Our starting design is an 83-residue minibinder, and it has no reliably predicted way of sitting on its target, a SnoaL-like domain-containing protein from Streptomyces.

Here is the starting design: SLEELAEEAYRLFEKYKNAKSGEEKARYARKLQRVQFRIILEMAKREKEGEDEEEIERVRRMIRRQNSDMQLDELDLQILDFA

And here is the target: MYDPKDPFNEAVAAFYAQASGGLGDLSAPVLSLTAGDAERPGLLGYIKGLRFIRIEAFDTDAAVTATGLLRFGHSWAAVHAIHAAHPSAAYPVGRYLLTLTPKAYAGTGVQAVHPGQ

Computed backbone of the complex, before any changes:
């Protein structure tokens, strides 16, 4: 059994259950998922098989976001998550970013939320 | 508590419905989404502890109706930081 005390995994499971019932949508930025798989081999393959999590590609719009943020020391994973969560034409109010490290996103303008807060 | 969160969601939804500008509606919708985020986490905790499934289902129906009435699909989107 994987660690049932991991608050991120518990939150993902809760939101996945709601998405499977038609309440909400879940997205994983591919660079965040790739970084996660580097630490937990097999994660990418597991998430890719799930019906109610969409994996978002790193495209040229995300690359425009990246040019400034990489200079400020953000990782590739963080840059992709910031891009995905920022207000945009498709998401005028932005999207919440579920993370165990909300302080890493301070000052970026995204709404980063820890599942225990 | 789940009851306190549900009451707050109800109040924010009423403010959303009564808002007079698109900017005001967006503010209440964002606040409501954050409360719904907390409700989903609290419902998961209660289900794990085996608490009242009828109340949990009632709150889930409230959230589904609020989101449908708002027509705000993007407010339900969550970005998962697996890094």
């Amino acid at each position: 059994m994987y660690d049932p005390k991991d608050p991120f995994n518990e939150a993902v499971a809760a939101f996945y259950a709601q998405a499977s019932g038609g309440l909400g949508d879940l997205s994983a930025p591919v660079l965040s998922l790739t970084a996660g798989d580097a630490e937990r081999p097999g994660l990418l393959g597991y998430i890719k098989g799930l019906r109610f999590i969409r994996i978002e590609a790193f495209d040229t719009d995300a690359a425009v976001t990246a040019t400034g943020l990489l200079r400020f020391g953000h990782s590739w994973a963080a840059v992709h998550a910031i891009h995905a969560a920022h207000p945009s034409a498709a998401y005028p109010v932005g999207r919440y970013l579920l993370t165990l490290t909300p302080k890493a996103y301070a000052g970026t303008g995204v709404q980063a939320v820890h599942p225990g807060q | 508590s789940l009851e306190e969160l549900a009451e707050e969601a109800y109040r924010l939804f009423e403010k959303y419905k009564n808002a007079k500008s698109g900017e005001e509606k967006a503010r209440y919708a964002r606040k409501l989404q954050r409360v719904q985020f907390r409700i989903i986490l609290e419902m998961a905790k209660r289900e794990k502890e085996g608490e009242d499934e009828e109340e949990i289902e009632r709150v889930r129906r409230m959230i589904r109706r609020q989101n449908s009435d708002m027509q705000l699909d993007e407010l339900d989107l969550q970005i998962l930081d697996f890094a």

All the structures and effects we discuss are computed, not measured, and real binding may differ. Every substitution is in the binder, and each variant is compared with the parent sequence, the best design so far.

## Variant 1

We begin with Phe37Trp in helix 2, and Asp81Glu and Phe82Leu in the tail. With no settled pose, the old residues have no partners we can name. With these substitutions, the binder is expected to bind less tightly. Its placement stays uncertain, so contacts cannot tell us why.

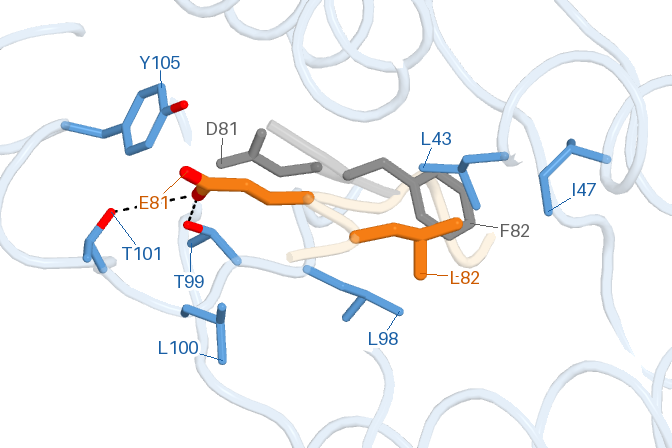
Asp81Glu and Phe82Leu, with old side chains in gray, new ones in orange, and target residues including Leu43, Thr99 and Tyr105 in blue. Each close-up shows one of several predicted models, with close polar atoms joined by dashes; a bond that most other predictions lack is treated as absent in the text.

## Variant 2

Next, Arg30Phe and Lys48Leu in helix 2 and Asp73Asn in a loop each remove a charge, again from residues with unknown partners. Under these substitutions, the predicted affinity moves downward. There is still no dependable complex to interpret.

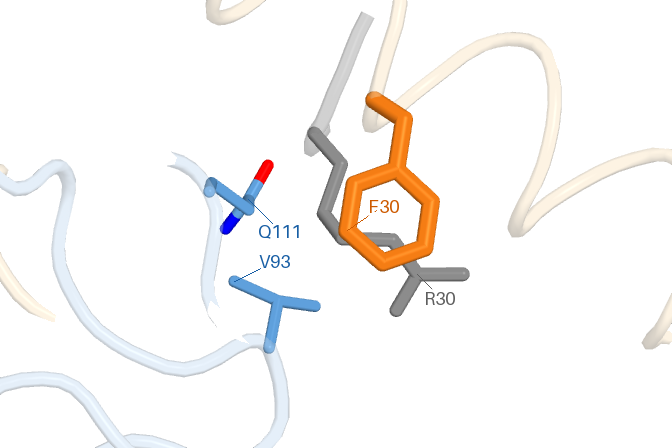
Arg30Phe, with target Val93 and Gln111.

## Variant 3

Ala26Leu and Ile40Leu put leucines into helix 2 of the same unplaced design. By prediction, this variant may well bind less tightly than the parent sequence. It does not settle on the target either, leaving the cause open.

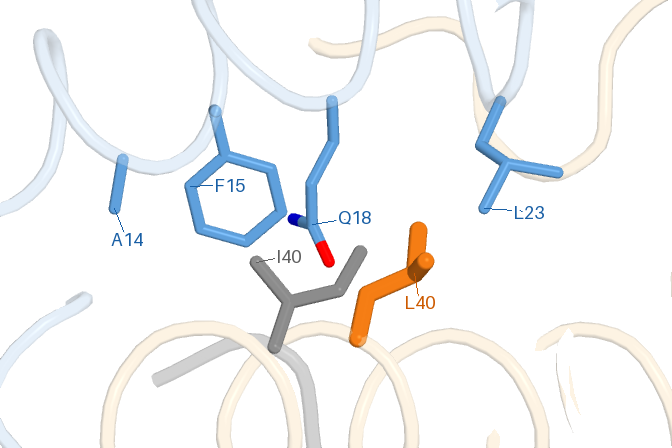
Ile40Leu, with target Ala14, Phe15, Gln18 and Leu23.

## Variant 4

Ala26Leu returns, now with Leu77Ser and Gln78Ile in the binder's strand, where the old contacts are likewise unknown. With these substitutions, the binder is expected to bind far more tightly, and this becomes the parent sequence.

Now we have a pose to read. Leu26 rests on target Pro92 and Val93. Ser77 hydrogen-bonds to target Asp25 and lies against Arg95. Ile78 meets target Phe15 and Leu98, while its backbone pairs with target Asp25 and Ser27. Plausibly, the strand now offers a polar group to charged neighbors and a strand-favoring, greasy one to a hydrophobic patch, though we cannot divide the credit.

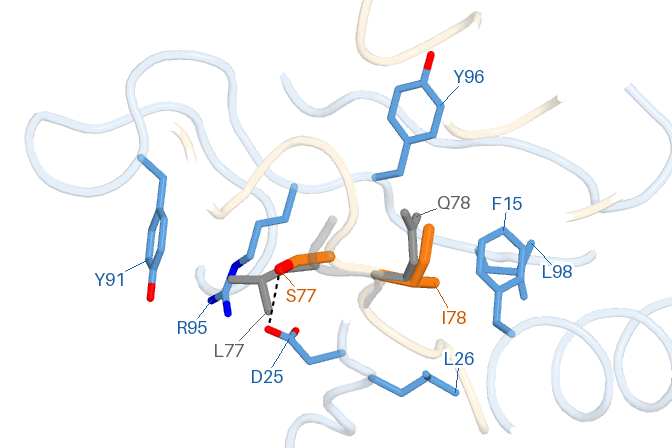
Gln78Ile and Leu77Ser, with target Phe15, Asp25, Arg95 and Leu98.

## Variant 5

Consider Gln33Tyr in helix 2 and Glu74Phe in the loop before the strand. Gln33 hydrogen-bonds to target Gln111 and the Gly94 backbone, and leans on Tyr96. Glu74 lies along target Tyr91, Val93, Gly94 and Arg95, bonding to the Val93 backbone.

Under this pair, the computed affinity drops sharply. Tyr33 engages only target Tyr96, and Phe74 only target Val93. The rings seem poor replacements for flexible polar groups along this target loop.

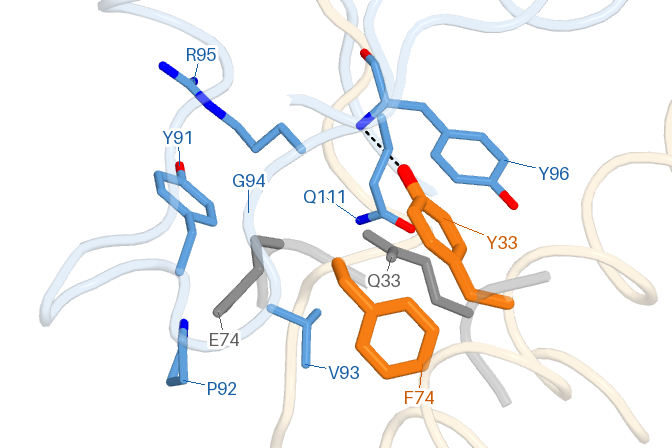
Glu74Phe and Gln33Tyr, with target Tyr91 through Tyr96 and Gln111.

## Variant 6

Here we have Arg34Met, Ile78Asn and Asp81Met. Arg34, in helix 2, grazes target Tyr96, and Ile78 sits against target Phe15 and Leu98. Asp81 hydrogen-bonds to target Ser32, Thr99 and Tyr105.

As modelled, this variant may well bind far less tightly than the parent sequence. The defined pose disappears, perhaps because a hydrophobic anchor turns polar while a hydrogen-bonding one turns greasy.

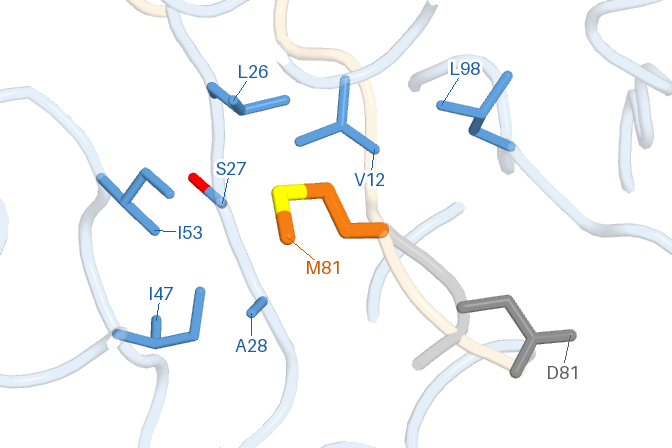
Asp81Met, with target Val12, Leu26, Ile53 and Leu98.

## Variant 7

Ala29Ser, Arg30Met and Ile40Val all fall in helix 2. Ala29 brushes target Val93, Arg30 rests on it, and Ile40 contacts target Phe15, Gln18 and Leu23. With these substitutions, the binder is expected to bind much less tightly. It can no longer be placed reliably. Valine may be too short for that patch, but we have no contacts to confirm it.

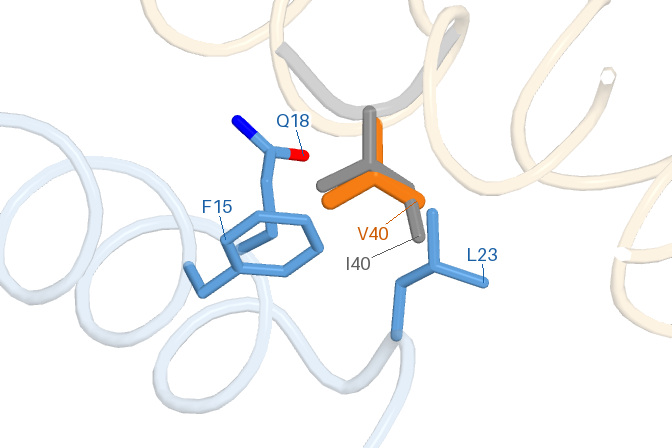
Ile40Val laid onto the earlier design's pose, with target Phe15, Gln18 and Leu23.

## Variant 8

Now take Arg34Gln, Met43Leu and Ser77Ala. In helix 2, Arg34 skims target Tyr96 and Met43 touches target Gln18. In the strand, Ser77 bonds to target Asp25.

Under these changes, the predicted affinity falls steeply. Gln34 settles against target Tyr96, and Ala77 against target Tyr91 and Arg95, but the serine's hydrogen bond is gone and Leu43 finds no lasting partner. Binder Gln33 also loses its hydrogen bonds. The added packing apparently cannot cover those losses.

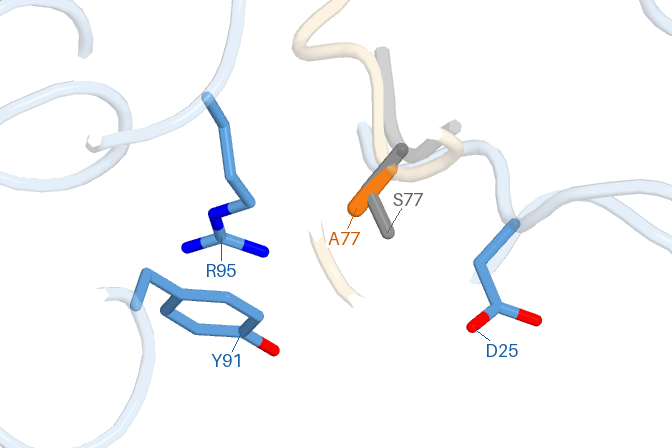
Ser77Ala, with target Asp25, Tyr91 and Arg95.

## Variant 9

Ile40Ala shrinks the side chain facing target Phe15, Gln18 and Leu23, while Ser77Trp enlarges the one bonded to target Asp25. The prediction is that this variant may well bind far less tightly than the parent sequence. No clear pose survives. A gap under the helix or crowding beside the strand could be responsible.

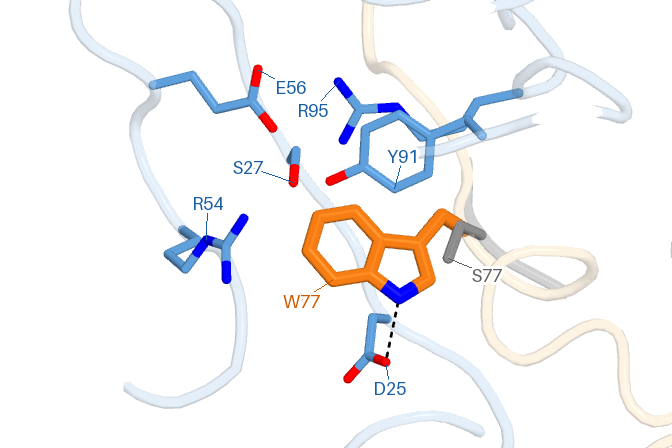
Ser77Trp, with target Asp25, Ser27, Tyr91 and Arg95.

## Variant 10

We turn to Arg64Lys in helix 3 and Asp73Ser in the following loop. Arg64 hydrogen-bonds to the backbone of target Gly21 and Gly22, while Asp73 has no consistent partner. With this pair, the binder is expected to bind more tightly, and we carry both forward.

Lys64 lies against target Gly22 and Leu23, and Ser73 just reaches target Tyr91. Lysine's aliphatic stem may suit that surface, but binder Asp76 loses its backbone pairing with target Asp25, so the contacts do not fully explain the gain.

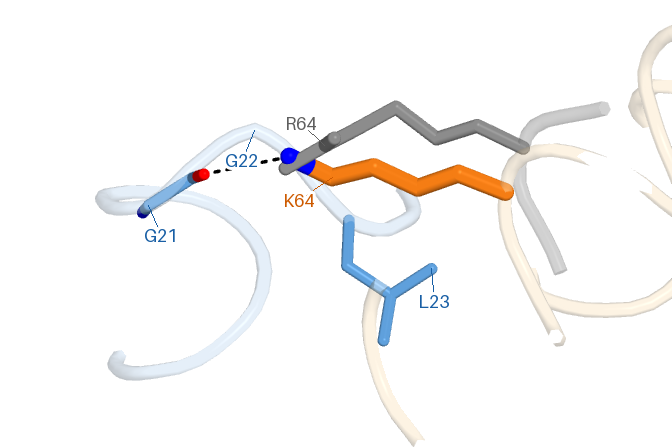
Arg64Lys, with target Gly21, Gly22 and Leu23.

## Variant 11

Next come Ile40Leu and Glu74His. Ile40 touches target Phe15, Gln18 and Leu23. Glu74 touches target Tyr91, Val93 and Gly94, bonding to the Val93 backbone.

Under these substitutions, the modelled affinity moves far downward. Leu40 keeps its neighbors and adds a backbone hydrogen bond to target Gln18, but His74 merely grazes target Tyr91, and binder Arg60 loses its bond to target Gln18. Releasing the target loop probably hurts, and the leucine may contribute too.

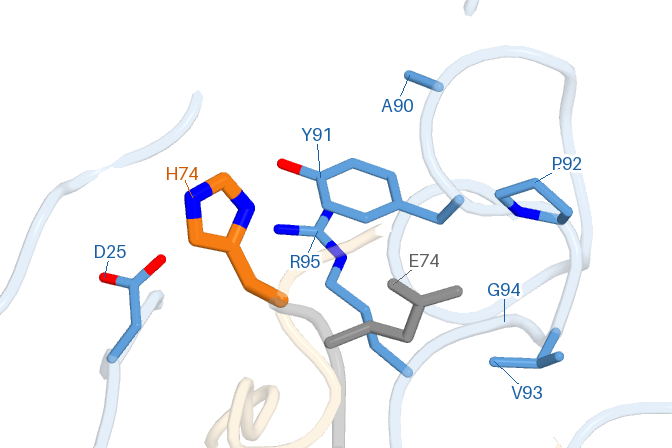
Glu74His, with target Asp25 and Ala90 through Arg95.

## Variant 12

Gln33Gly and Phe37Ala trim successive turns of helix 2. Gln33 bonds to target Gly94 and Gln111, and Phe37 nestles among target Phe15, Tyr96, Leu98 and Val113. As computed, this variant may well bind much less tightly than the parent sequence. Its position becomes uncertain, plausibly because polar and aromatic contacts go together, and glycine may also loosen the helix.

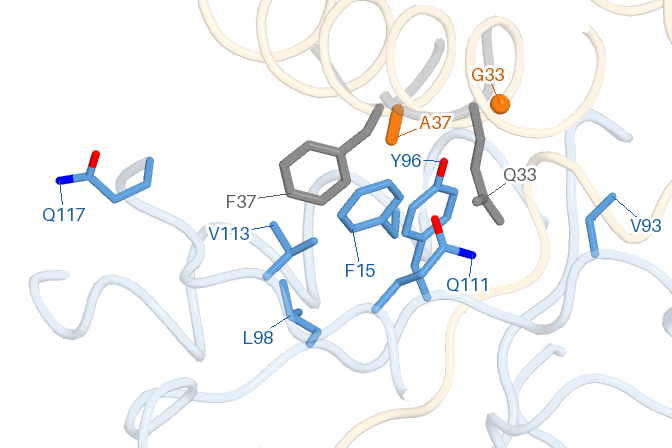
Phe37Ala and Gln33Gly, with target Phe15, Tyr96, Leu98, Gln111 and Val113.

## Variant 13

Staying in helix 2, we try Gly22Arg and Ala44Gly. Binder Gly22 makes no regular contact, and Ala44 sits against target Ala14. With these substitutions, the binder is expected to bind more tightly, so both join the parent sequence.

Arg22 only brushes target Pro92, and Gly44 target Ala14. Elsewhere, binder Ile40 now reaches target Ala14, binder Asp76 meets target Leu23, and binder Arg34 gains a backbone hydrogen bond to target Tyr96. Losing a methyl group may let the helix settle closer, although neither substitution is tested alone.

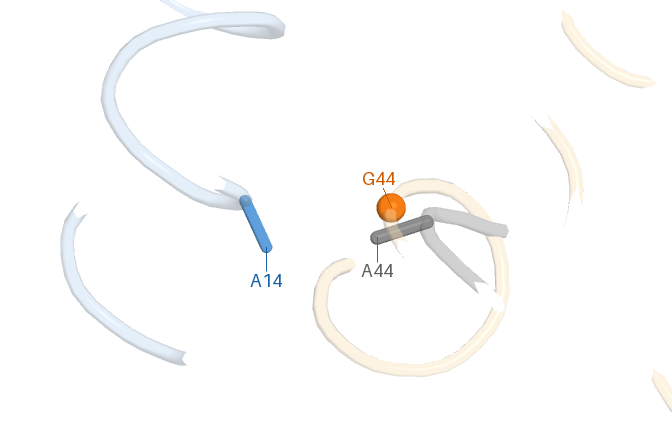
Ala44Gly, with target Ala14.

## Variant 14

Ile40Leu now comes with Ile63Val in helix 3. Both isoleucines touch target Leu23, and Ile40 also meets target Ala14, Phe15 and Gln18. Under this pair, the predicted affinity moves a long way down.

Val63 keeps its partner, but Leu40 lets go of target Ala14 and Gln18, and binder Ile78 loses target Leu98. Every variant carrying Leu40 has fared worse, which suggests that isoleucine's shape matters here, though other substitutions always come along.

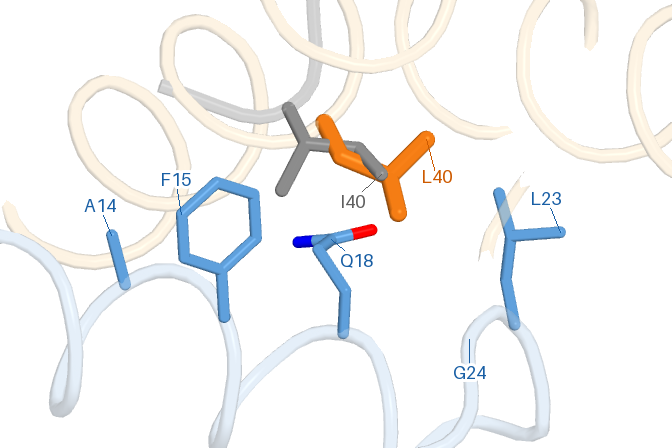
Ile40Leu, with target Ala14, Phe15, Gln18, Leu23 and Gly24.

## Variant 15

What about Leu41Tyr in helix 2 and Arg60Lys in helix 3? Leu41 contacts target Ala11 and Phe15, while Arg60 hydrogen-bonds to target Gln18 and rests on Leu23. By prediction, this variant may well bind less tightly than the parent sequence.

Tyr41 adds target Ala14 as binder Ile40 loses it, and Lys60 retains only target Leu23. The missing arginine hydrogen bond is one likely cost.

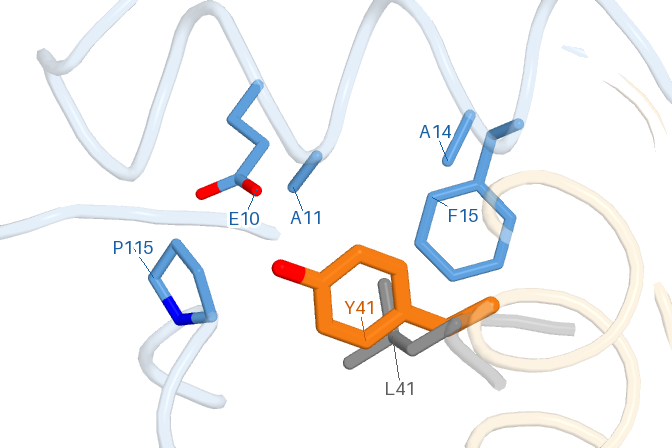
Leu41Tyr, with target Ala11, Ala14 and Phe15.

## Variant 16

This variant combines Met43His and Asp81Phe. Met43 lies against target Gln18, and Asp81 bonds to target Ser32, Thr99 and Tyr105. With these substitutions, the binder is expected to bind far less tightly. No trustworthy pose remains. Like methionine earlier, phenylalanine cannot stand in for a carboxylate among hydroxyl groups, which may explain part of the loss.

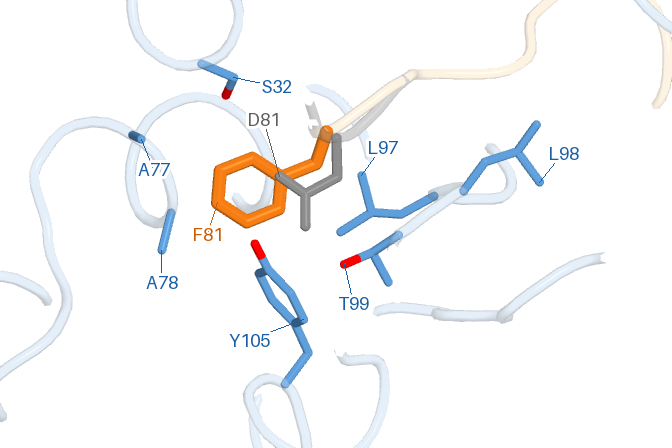
Asp81Phe, with target Ser32, Leu98, Thr99 and Tyr105.

## Variant 17

Now we make Arg34Tyr, Lys64Phe and Leu80Met. Arg34 hydrogen-bonds with target Tyr96 and Gln117, and Lys64 touches target Gly22 and Leu23. Leu80, in the strand, sits among target Val12, Leu26, Ile53 and Leu98.

Under these substitutions, the computed affinity declines greatly. The binder has no convincing placement, so we cannot tell whether the new rings or the more flexible methionine are responsible.

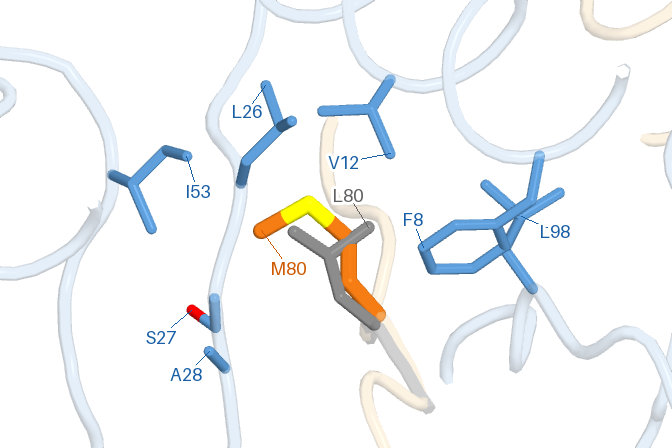
Leu80Met, with target Val12, Leu26, Ile53 and Leu98.

## Variant 18

Phe37Met, Leu41Trp and Leu80Tyr reshape the hydrophobic face. Phe37 contacts target Phe15, Tyr96, Leu98 and Val113; Leu41, target Ala11 and Phe15; and Leu80, target Val12, Leu26, Ile53 and Leu98. As modelled, this variant may well bind far less tightly than the parent sequence.

Met37 gives up target Leu98 and Val113, and Trp41 trades target Phe15 for Pro115 and Gly116. Tyr80 reaches target Phe8 and bonds to the Val12 backbone, but loses target Leu26 and Ile53. The original shapes seem to fit better.

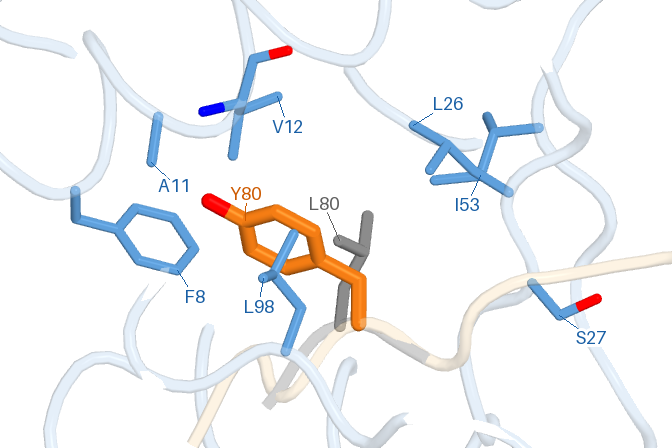
Leu80Tyr, with target Phe8, Val12, Leu26, Ile53 and Leu98.

## What the target wants

The best design by prediction is variant 13, which carries Gly22Arg, Ala26Leu, Ala44Gly, Arg64Lys, Asp73Ser, Leu77Ser and Gln78Ile. It is expected to bind far more tightly than the start, with a confidently modelled interface.

Here is its sequence: SLEELAEEAYRLFEKYKNAKSREEKLRYARKLQRVQFRIILEMGKREKEGEDEEEIERVRRMIKRQNSDMQLSELDSIILDFA

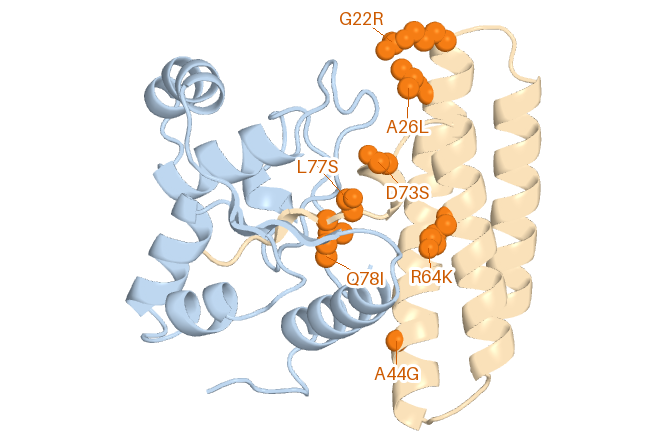
The whole final complex, with the target pale blue, the binder pale orange, and side chains that differ from the start as orange spheres.

The substitutions come in groups, so lessons about single positions are inferences. Above all, the predictions favor a binder strand that pairs with the target backbone at Asp25 and Ser27 on one side and Tyr96 and Leu98 on the other. They favor a small polar serine at binder position 77, isoleucine at 78 and leucine at 80. In the tail, binder Asp81 supplies a carboxylate to target Ser32, Thr99 and Tyr105, and binder Phe82 sits among target Phe8, Leu33, Leu43 and Ile47.

Along helix 2, they favor Phe37, Ile40 and Leu41 around target Phe15, with very little bulk at binder position 44. Binder Met43 and Arg60 engage target Gln18, binder Ile63 and Lys64 cover target Leu23, and binder Gln33 and Glu74 hydrogen-bond to the target loop at Gly94 and Val93.

They disfavor swapping the hydrogen-bonding side chains at binder positions 33, 74, 77 and 81 for rings or greasy groups, and shrinking or reshaping the hydrophobic anchors. At binder position 40, even leucine and valine appear only in variants predicted to bind less tightly.